User: The target is DUF1937 domain-containing protein.

Target sequence: MTIQPTIPDQRPRLPDQKRIDWAPVLNPRGPWSALVVAGSSPARVSRNCAGIVYISAPYHAEAQIRGAWRVERSVLMSIRAANEVGRLAACGCTALAPTVQIAEAAHAKVLNDDTPDPLDRVFWDAWSQPILNVAALIAIPDIPGWDRCPMVWRDLRFALAHNLPVHIYGGLQP

Starting binder sequence: KKKTKEEKDDEAADDEETVQEALDEFKASGPEDKLINLGVALRLLKLGIGFGIVSKTILEQLPIIEEKLKELKKEKQ

Co-folded model of the target and the binder:
């Protein structure tokens, strides 16, 4: 007699950030359709979350130009993520966006030289993991760069592996 | 370590592209997002001035954007 404490997950493994491919994730007939809500919004997120919403928004790939960090890029990413925090707050949701904290730490770096490089994705992925661990739902707002950001892809992979709902606002167009 | 003139010019052009991205997003906004995206563009323009990222395009955009904000605020009255 074989004891099986859990049924093996039959869903395919998603590739790592070197081969980001959103098509199977967004496929309404695909293996992720039970967890992924496409075309979502703050109102839909708020109706479906009883805990902390993790806002997965782009930062590291978008906060630089030709490998050099630019403060205006960083502020743009922070404001876009903070606007989503505000939209969810207006719907009665408590939401956290690591993008805002990473950007603000970078903006304050003149006061603290020990702050890690804002473009060090490996560090900031690990730094944000405890926030991701307490999320009840992951929201991916339609912020330019969301679909090509390795950190957003990492957050998605974590959510789907842990059977967390994922709300994706945007589509795969321009 | 002093930046060359070429490096300063490249950075100004890069920051100008970022401001233009925010302006383009505002222009493409539907009614629900119009005020928010205008606010983003205004913040980026003011930031560029505050950090000494001074381009003529950035300076010329500020009064136009501020006037547009006043118009949108009146419409929300």
């Amino acid at each position: 007699m074989t004891i099986q404490p859990t049924i093996p997950d039959q869903r395919p493994r998603l590739p790592d950030q070197k081969r980001i491919d959103w098509a199977p994730v967004l496929n309404p007939r695909g293996p992720w359709s039970a967890l992924v809500v496409a075309g979502s919004s703050p109102a839909r997120v708020s109706r479906n979350c009883a805990g902390i919403v993790y806002i997965s928004a782009p930062y590291h790939a978008e906060a630089q130009i030709r490998g050099a960090w630019r403060v205006e890029r960083s502020v743009l990413m922070s404001i876009r993520a903070a606007n989503e925090v505000g939209r969810l707050a207006a719907c009665g949701c408590t939401a956290l966006a690591p993008t805002v904290q990473i950007a603000e730490a970078a903006h304050a770096k003149v006061l603290n030289d020990d702050t890690p490089d804002p473009l060090d994705r490996v560090f900031w992925d690990a730094w944000s993991q405890p926030i991701l661990n307490v999320a009840a739902l992951i929201a991916i707002p339609d912020i330019p760069g969301w679909d090509r950001c390795p950190m957003v892809w990492r957050d998605l992979r974590f959510a789907l592996a842990h059977n967390l709902p994922v709300h994706i606002y945007g589509g795969l167009q321009p | 370590k002093k930046k060359t003139k070429e490096e300063k010019d490249d950075e100004a052009a890069d920051d100008e592209e970022t401001v233009q991205e925010a302006l383009d997003e505002f222009k493409a906004s539907g009614p629900e997002d119009k005020l928010i995206n205008l606010g983003v563009a205004l913040r980026l323009l003011k930031l560029g001035i505050g950090f000494g990222i001074v381009s003529k395009t950035i300076l010329e955009q500020l009064p136009i954007i501020e006037e547009k904000l006043k118009e949108l605020k009146k419409e929300k009255q």

Advisor: All structures and binding effects discussed here are computed predictions, not experimental measurements.

User: For the first round, would V40W hurt how this binder sticks to the target?

Advisor: Yes, it's predicted to hurt. V40, on the binder's second helix, rests against the target's I79. With tryptophan there, no reliable bound arrangement emerges. The large ring may not fit a spot that suits a compact hydrophobic side chain, and the start remains the parent sequence.

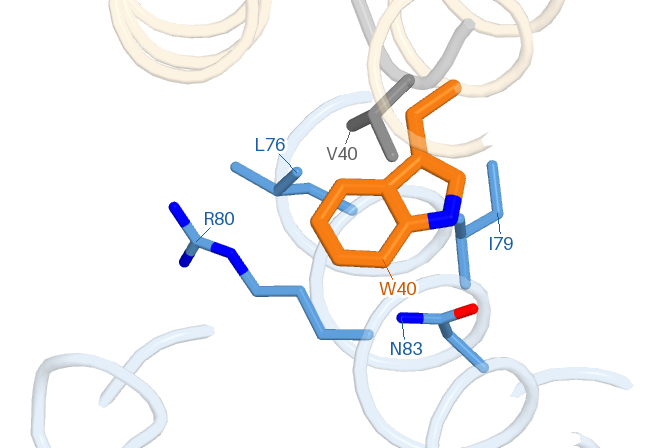
V40W is shown with the old side chain in gray, the new one in orange, and target residues L76, I79, R80 and N83 in blue. In every panel, a dashed line is a polar contact in that particular model; the text follows the consensus of the predictions, so the two can differ.

User: Does E21D reduce how well the binder holds onto the target?

Advisor: Yes, the predicted hold is reduced. E21, on the binder's first helix, forms salt bridges with the target's R73 and R80, whereas the variant cannot be placed with confidence. Aspartate keeps the charge but is one carbon shorter, so reach probably matters here. E21 stays.

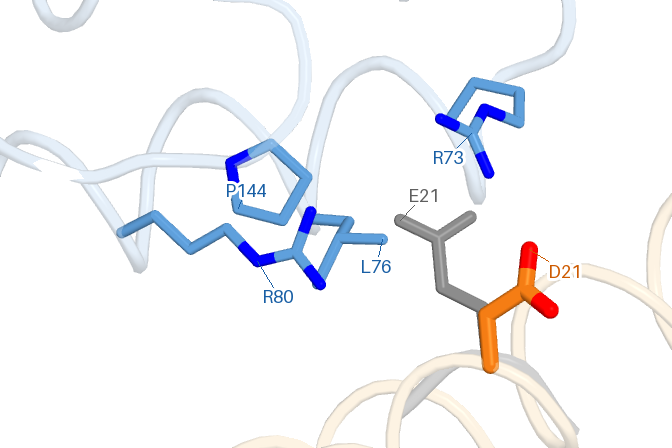
E21D is overlaid on the parent sequence's pose, near target residues R73, L76 and R80.

User: Is L47K bad news for binding?

Advisor: No, good news: predicted binding rises. On the binder's second helix, L47 lies against the target's E72 and V75. Lysine keeps the V75 contact and adds a salt bridge to the target's E104, so a carbon stem with a positive tip seems to suit this partly greasy, partly acidic patch.

Elsewhere, binder R43 gains a hydrogen bond to target N83, and binder F51 picks up target V75 and H107, while binder G48 loses its backbone hydrogen bond to E72. L47K joins the parent sequence.

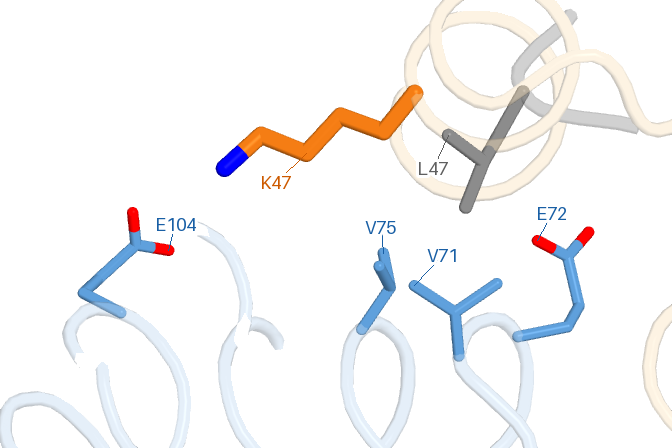
L47K is shown with target residues V71, E72, V75 and E104.

User: Would G48H hurt how this new parent sequence sticks?

Advisor: Yes, it's predicted to hurt a lot. G48, on the binder's second helix, only grazes the target's E72. Histidine leaves no trustworthy model of the complex, so the contacts can't tell us why. The mutation is dropped.

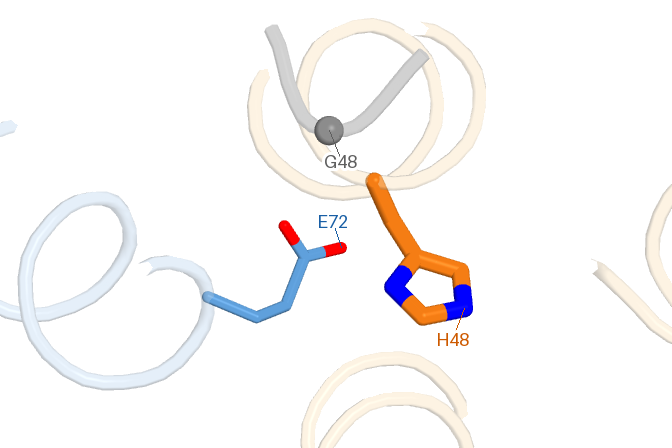
G48H is overlaid on the parent sequence's pose beside target residue E72.

User: Does E25M loosen the binder's hold?

Advisor: Yes, the computed hold is greatly reduced. E25, on the binder's first helix, pairs with the target's R80, and the methionine variant has no dependable placement. Methionine is long but uncharged, which suggests that the negative charge is what counts. The parent sequence keeps E25.

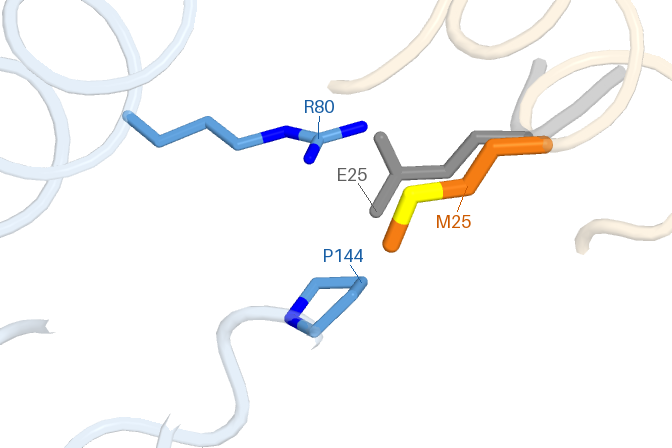
E25M is shown with target residues R80 and P144.

User: Is E11L bad news for binding?

Advisor: Yes, binding is expected to suffer. E11, on the binder's first helix, lies along the target's R70 and forms a salt bridge with it. With leucine, the bound arrangement is uncertain. It could offer nonpolar contact but no charge pairing, which may explain the loss, so E11 stays.

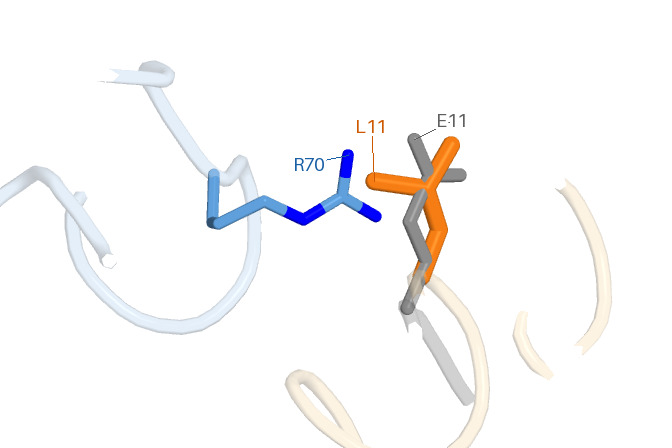
E11L is shown beside target residue R70.

User: Would D15E hurt how the binder sticks?

Advisor: No, it's predicted to have no real effect. D15, on the binder's first helix, also makes a salt bridge with the target's R70. Glutamate preserves it and touches the target's E72, but that brings two negative charges close.

Binder E11 gains a backbone hydrogen bond to R70, binder K3 moves away from that arginine's like charge, and binder L44 loses contact with E72. The gains and costs plausibly cancel, and the parent sequence is unchanged.

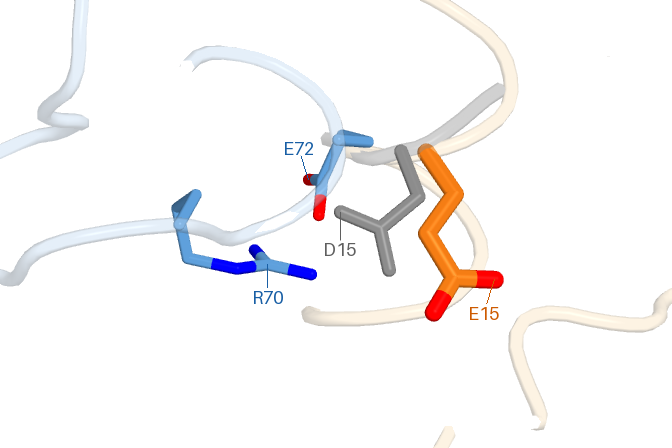
D15E is shown with target residues R70 and E72.

User: Does E11T reduce the hold on the target?

Advisor: Yes, the modelled hold is weaker. The binder's glutamate both leans on and pairs with the target's R70, while short, neutral threonine hardly reaches it. Binder K3 no longer sits near that like charge, but this apparently doesn't make up for the loss. E11 is kept.

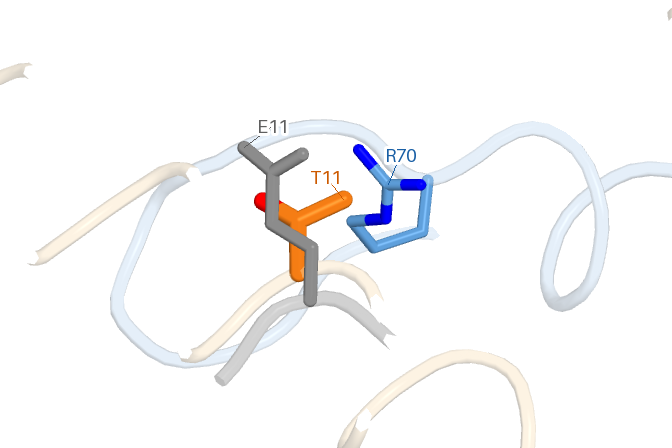
E11T is shown beside target residue R70.

User: Is E21Y bad news for binding?

Advisor: Yes, predicted binding suffers badly. Tyrosine cannot replace the salt bridges from binder E21 to target R73 and R80, and no convincing complex emerges. Taken with E21D, this suggests that the position needs both the charge and the length of glutamate, which stays.

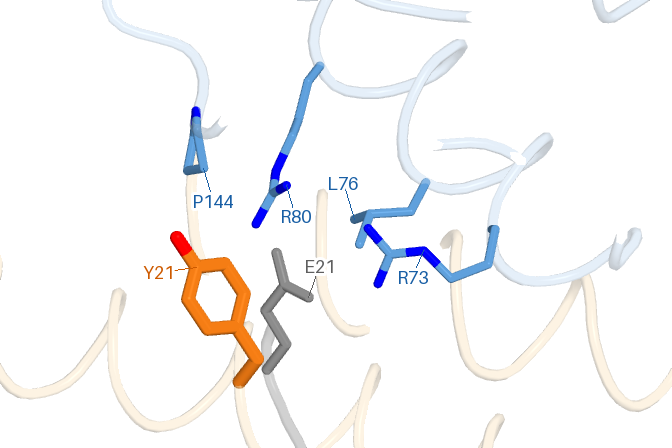
E21Y is overlaid on the parent sequence's pose, near target residues R73, L76 and R80.

User: Would D15A hurt how the binder sticks?

Advisor: No, it's actually predicted to help. Binder position 15 gives up its salt bridge to the target's R70, and alanine settles against the target's E72. Binder D14 now touches R70 and pairs with it, while binder E11 loses its own R70 salt bridge and binder K3 is no longer close to that arginine.

A small neutral residue probably lets the helix meet E72 without the repulsion an acid brings, while D14 takes over the charge pairing. The parent sequence now carries D15A/L47K.

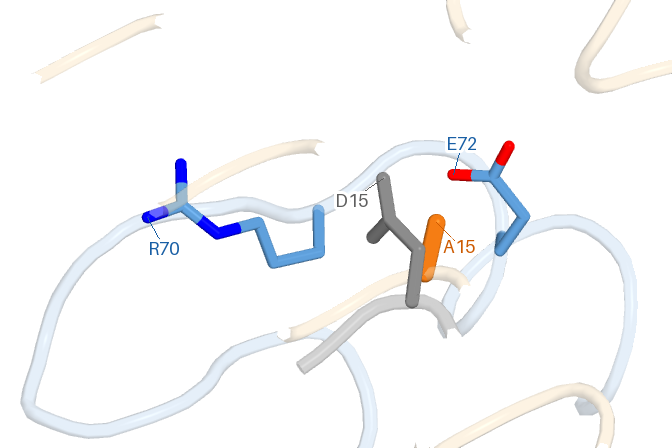
D15A is shown with target residues R70 and E72.

User: In that background, does E11K reduce the hold?

Advisor: Yes, the predicted hold drops sharply. Both glutamate and lysine at binder position 11 lie against the target's R70, but lysine puts a positive charge beside another, the likely cause. Binder L44 also loses contact with target E72. The bridge from binder K47 to target E104, which comes and goes between models, reappears without rescuing the variant. E11 stays.

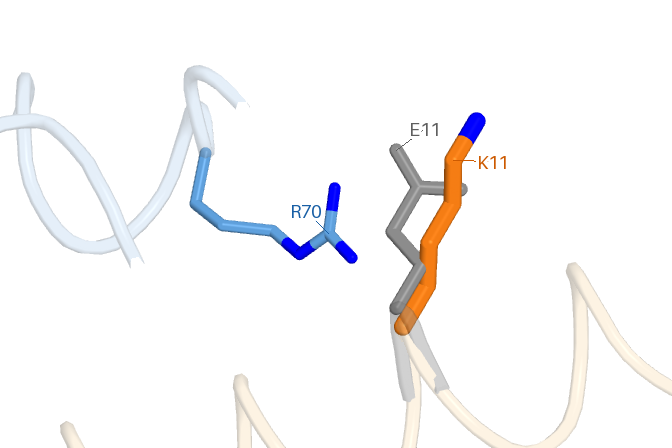
E11K is shown beside target residue R70.

User: Is F51S bad news for binding?

Advisor: Yes, computed binding suffers. In the parent sequence, F51 on the second helix spreads its ring over the target's V71, H107 and V110. Serine merely brushes the target's E72. Losing that broad, largely hydrophobic contact probably accounts for the decline, and F51 is retained.

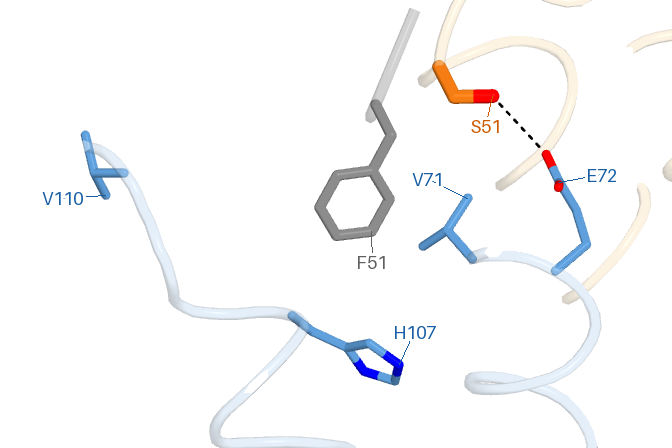
F51S is shown with target residues V71, E72, H107 and V110.

User: Would D14M hurt how the binder sticks?

Advisor: Yes, it's predicted to hurt. D14, on the binder's first helix, touches the target's I65 and R70 and forms salt bridges with its R66 and R70. Methionine keeps the packing but neither bridge.

Other binder residues form salt bridges: D10 with target R66, E11 with target R70 and K47 with target E104. Binder L44, meanwhile, loses target E72. The new pairs seem a poor substitute for an acid that meets both loop arginines, so D14 stays.

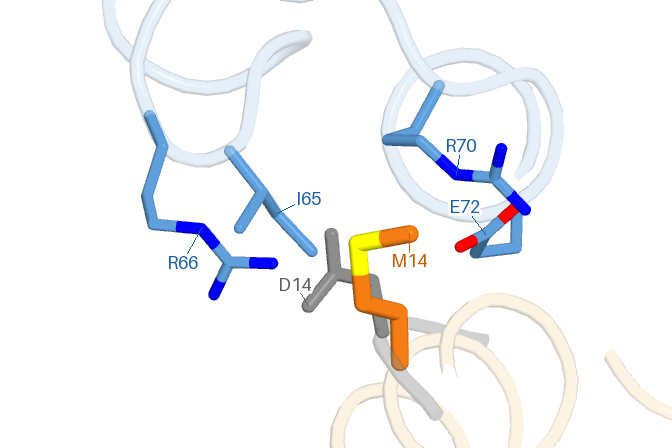
D14M is shown with target residues I65, R66, R70 and E72.

User: Does G48I reduce how well the binder holds on?

Advisor: No, the predicted hold becomes much firmer. Where the binder's glycine scarcely meets the target's E72, isoleucine nestles against it, and binder E11 gains a backbone hydrogen bond to target R70.

Isoleucine plausibly fills a gap along the carbon portion of E72, and it may steady the helix more than glycine does. Given G48H, added bulk alone seems insufficient. The parent sequence becomes D15A/L47K/G48I.

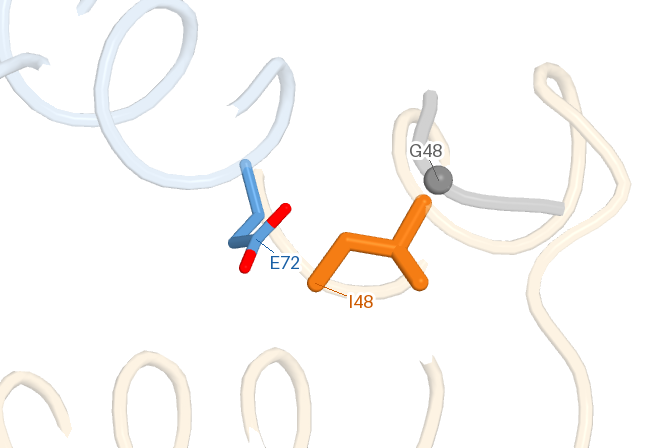
G48I is shown beside target residue E72.

User: Is I48H bad news for binding?

Advisor: Yes, modelled binding suffers severely. Like isoleucine, histidine contacts the target's E72, and it even adds a hydrogen bond to that residue's backbone. But binder E11 and D14 now sit near E72's negative charge, with D14 touching it, and binder A15 loses its E72 contact. Target R70 also loses the backbone hydrogen bond from E11 and the packing from D14.

The ring may shift the binder so that acids crowd together, outweighing the new bond. Histidine fares badly here in both backgrounds, and I48 stays.

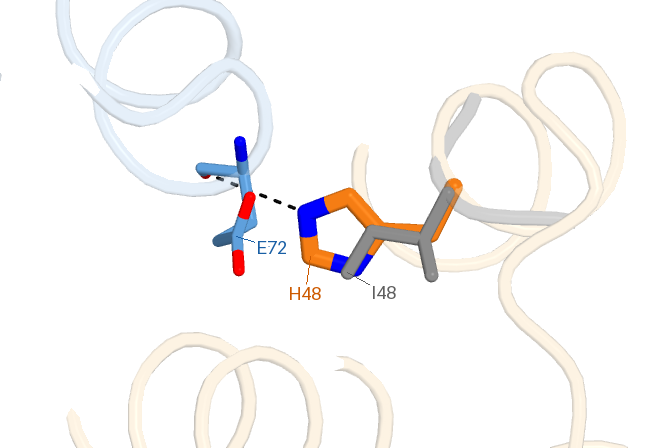
I48H is shown beside target residue E72.

User: Which design comes out best overall?

Advisor: The one carrying D15A/L47K/G48I. It is predicted to bind far better than the start, and its interface is modelled with confidence.

Final binder sequence: KKKTKEEKDDEAADAEETVQEALDEFKASGPEDKLINLGVALRLLKKIIGFGIVSKTILEQLPIIEEKLKELKKEKQ

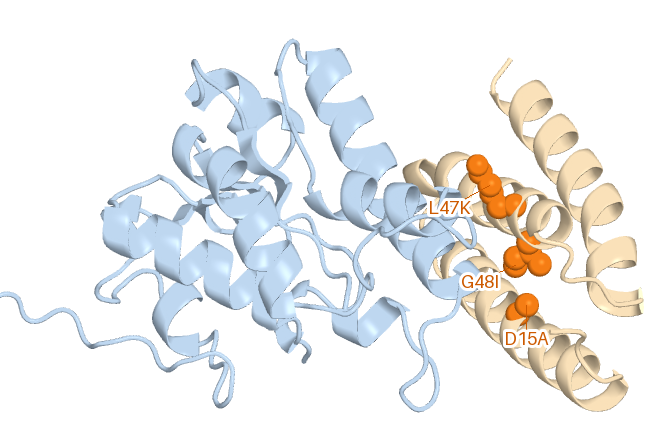
The whole final complex is shown with the target in pale blue, the binder in pale orange, and the side chains of D15A/L47K/G48I as orange spheres.

User: What does this target want from a binder?

Advisor: The predictions favor acids on the binder's first helix facing the target's arginines: D14 for R66 and R70, E21 for R73 and R80, and E25 for R80. Beside target R70, binder E11 outperforms leucine, threonine and especially lysine. Binder position 15 is the exception, where small, neutral alanine suits the neighboring target E72 better than either acid.

On the second helix, they favor well-fitted nonpolar contact: compact V40 against target I79, I48 against target E72, and aromatic F51 against target V71 and H107. At binder position 47, lysine beats leucine and still touches target V75, though its E104 salt bridge is absent from the final model. Binder T18, R43 and L44 also line the interface, but no round tests them.

The predictions argue against shortening binder E21, removing the charge at binder positions 14, 21 or 25, or putting a positive charge at 11. They likewise disfavor tryptophan at 40, histidine at 48 and trading the ring at 51 for serine.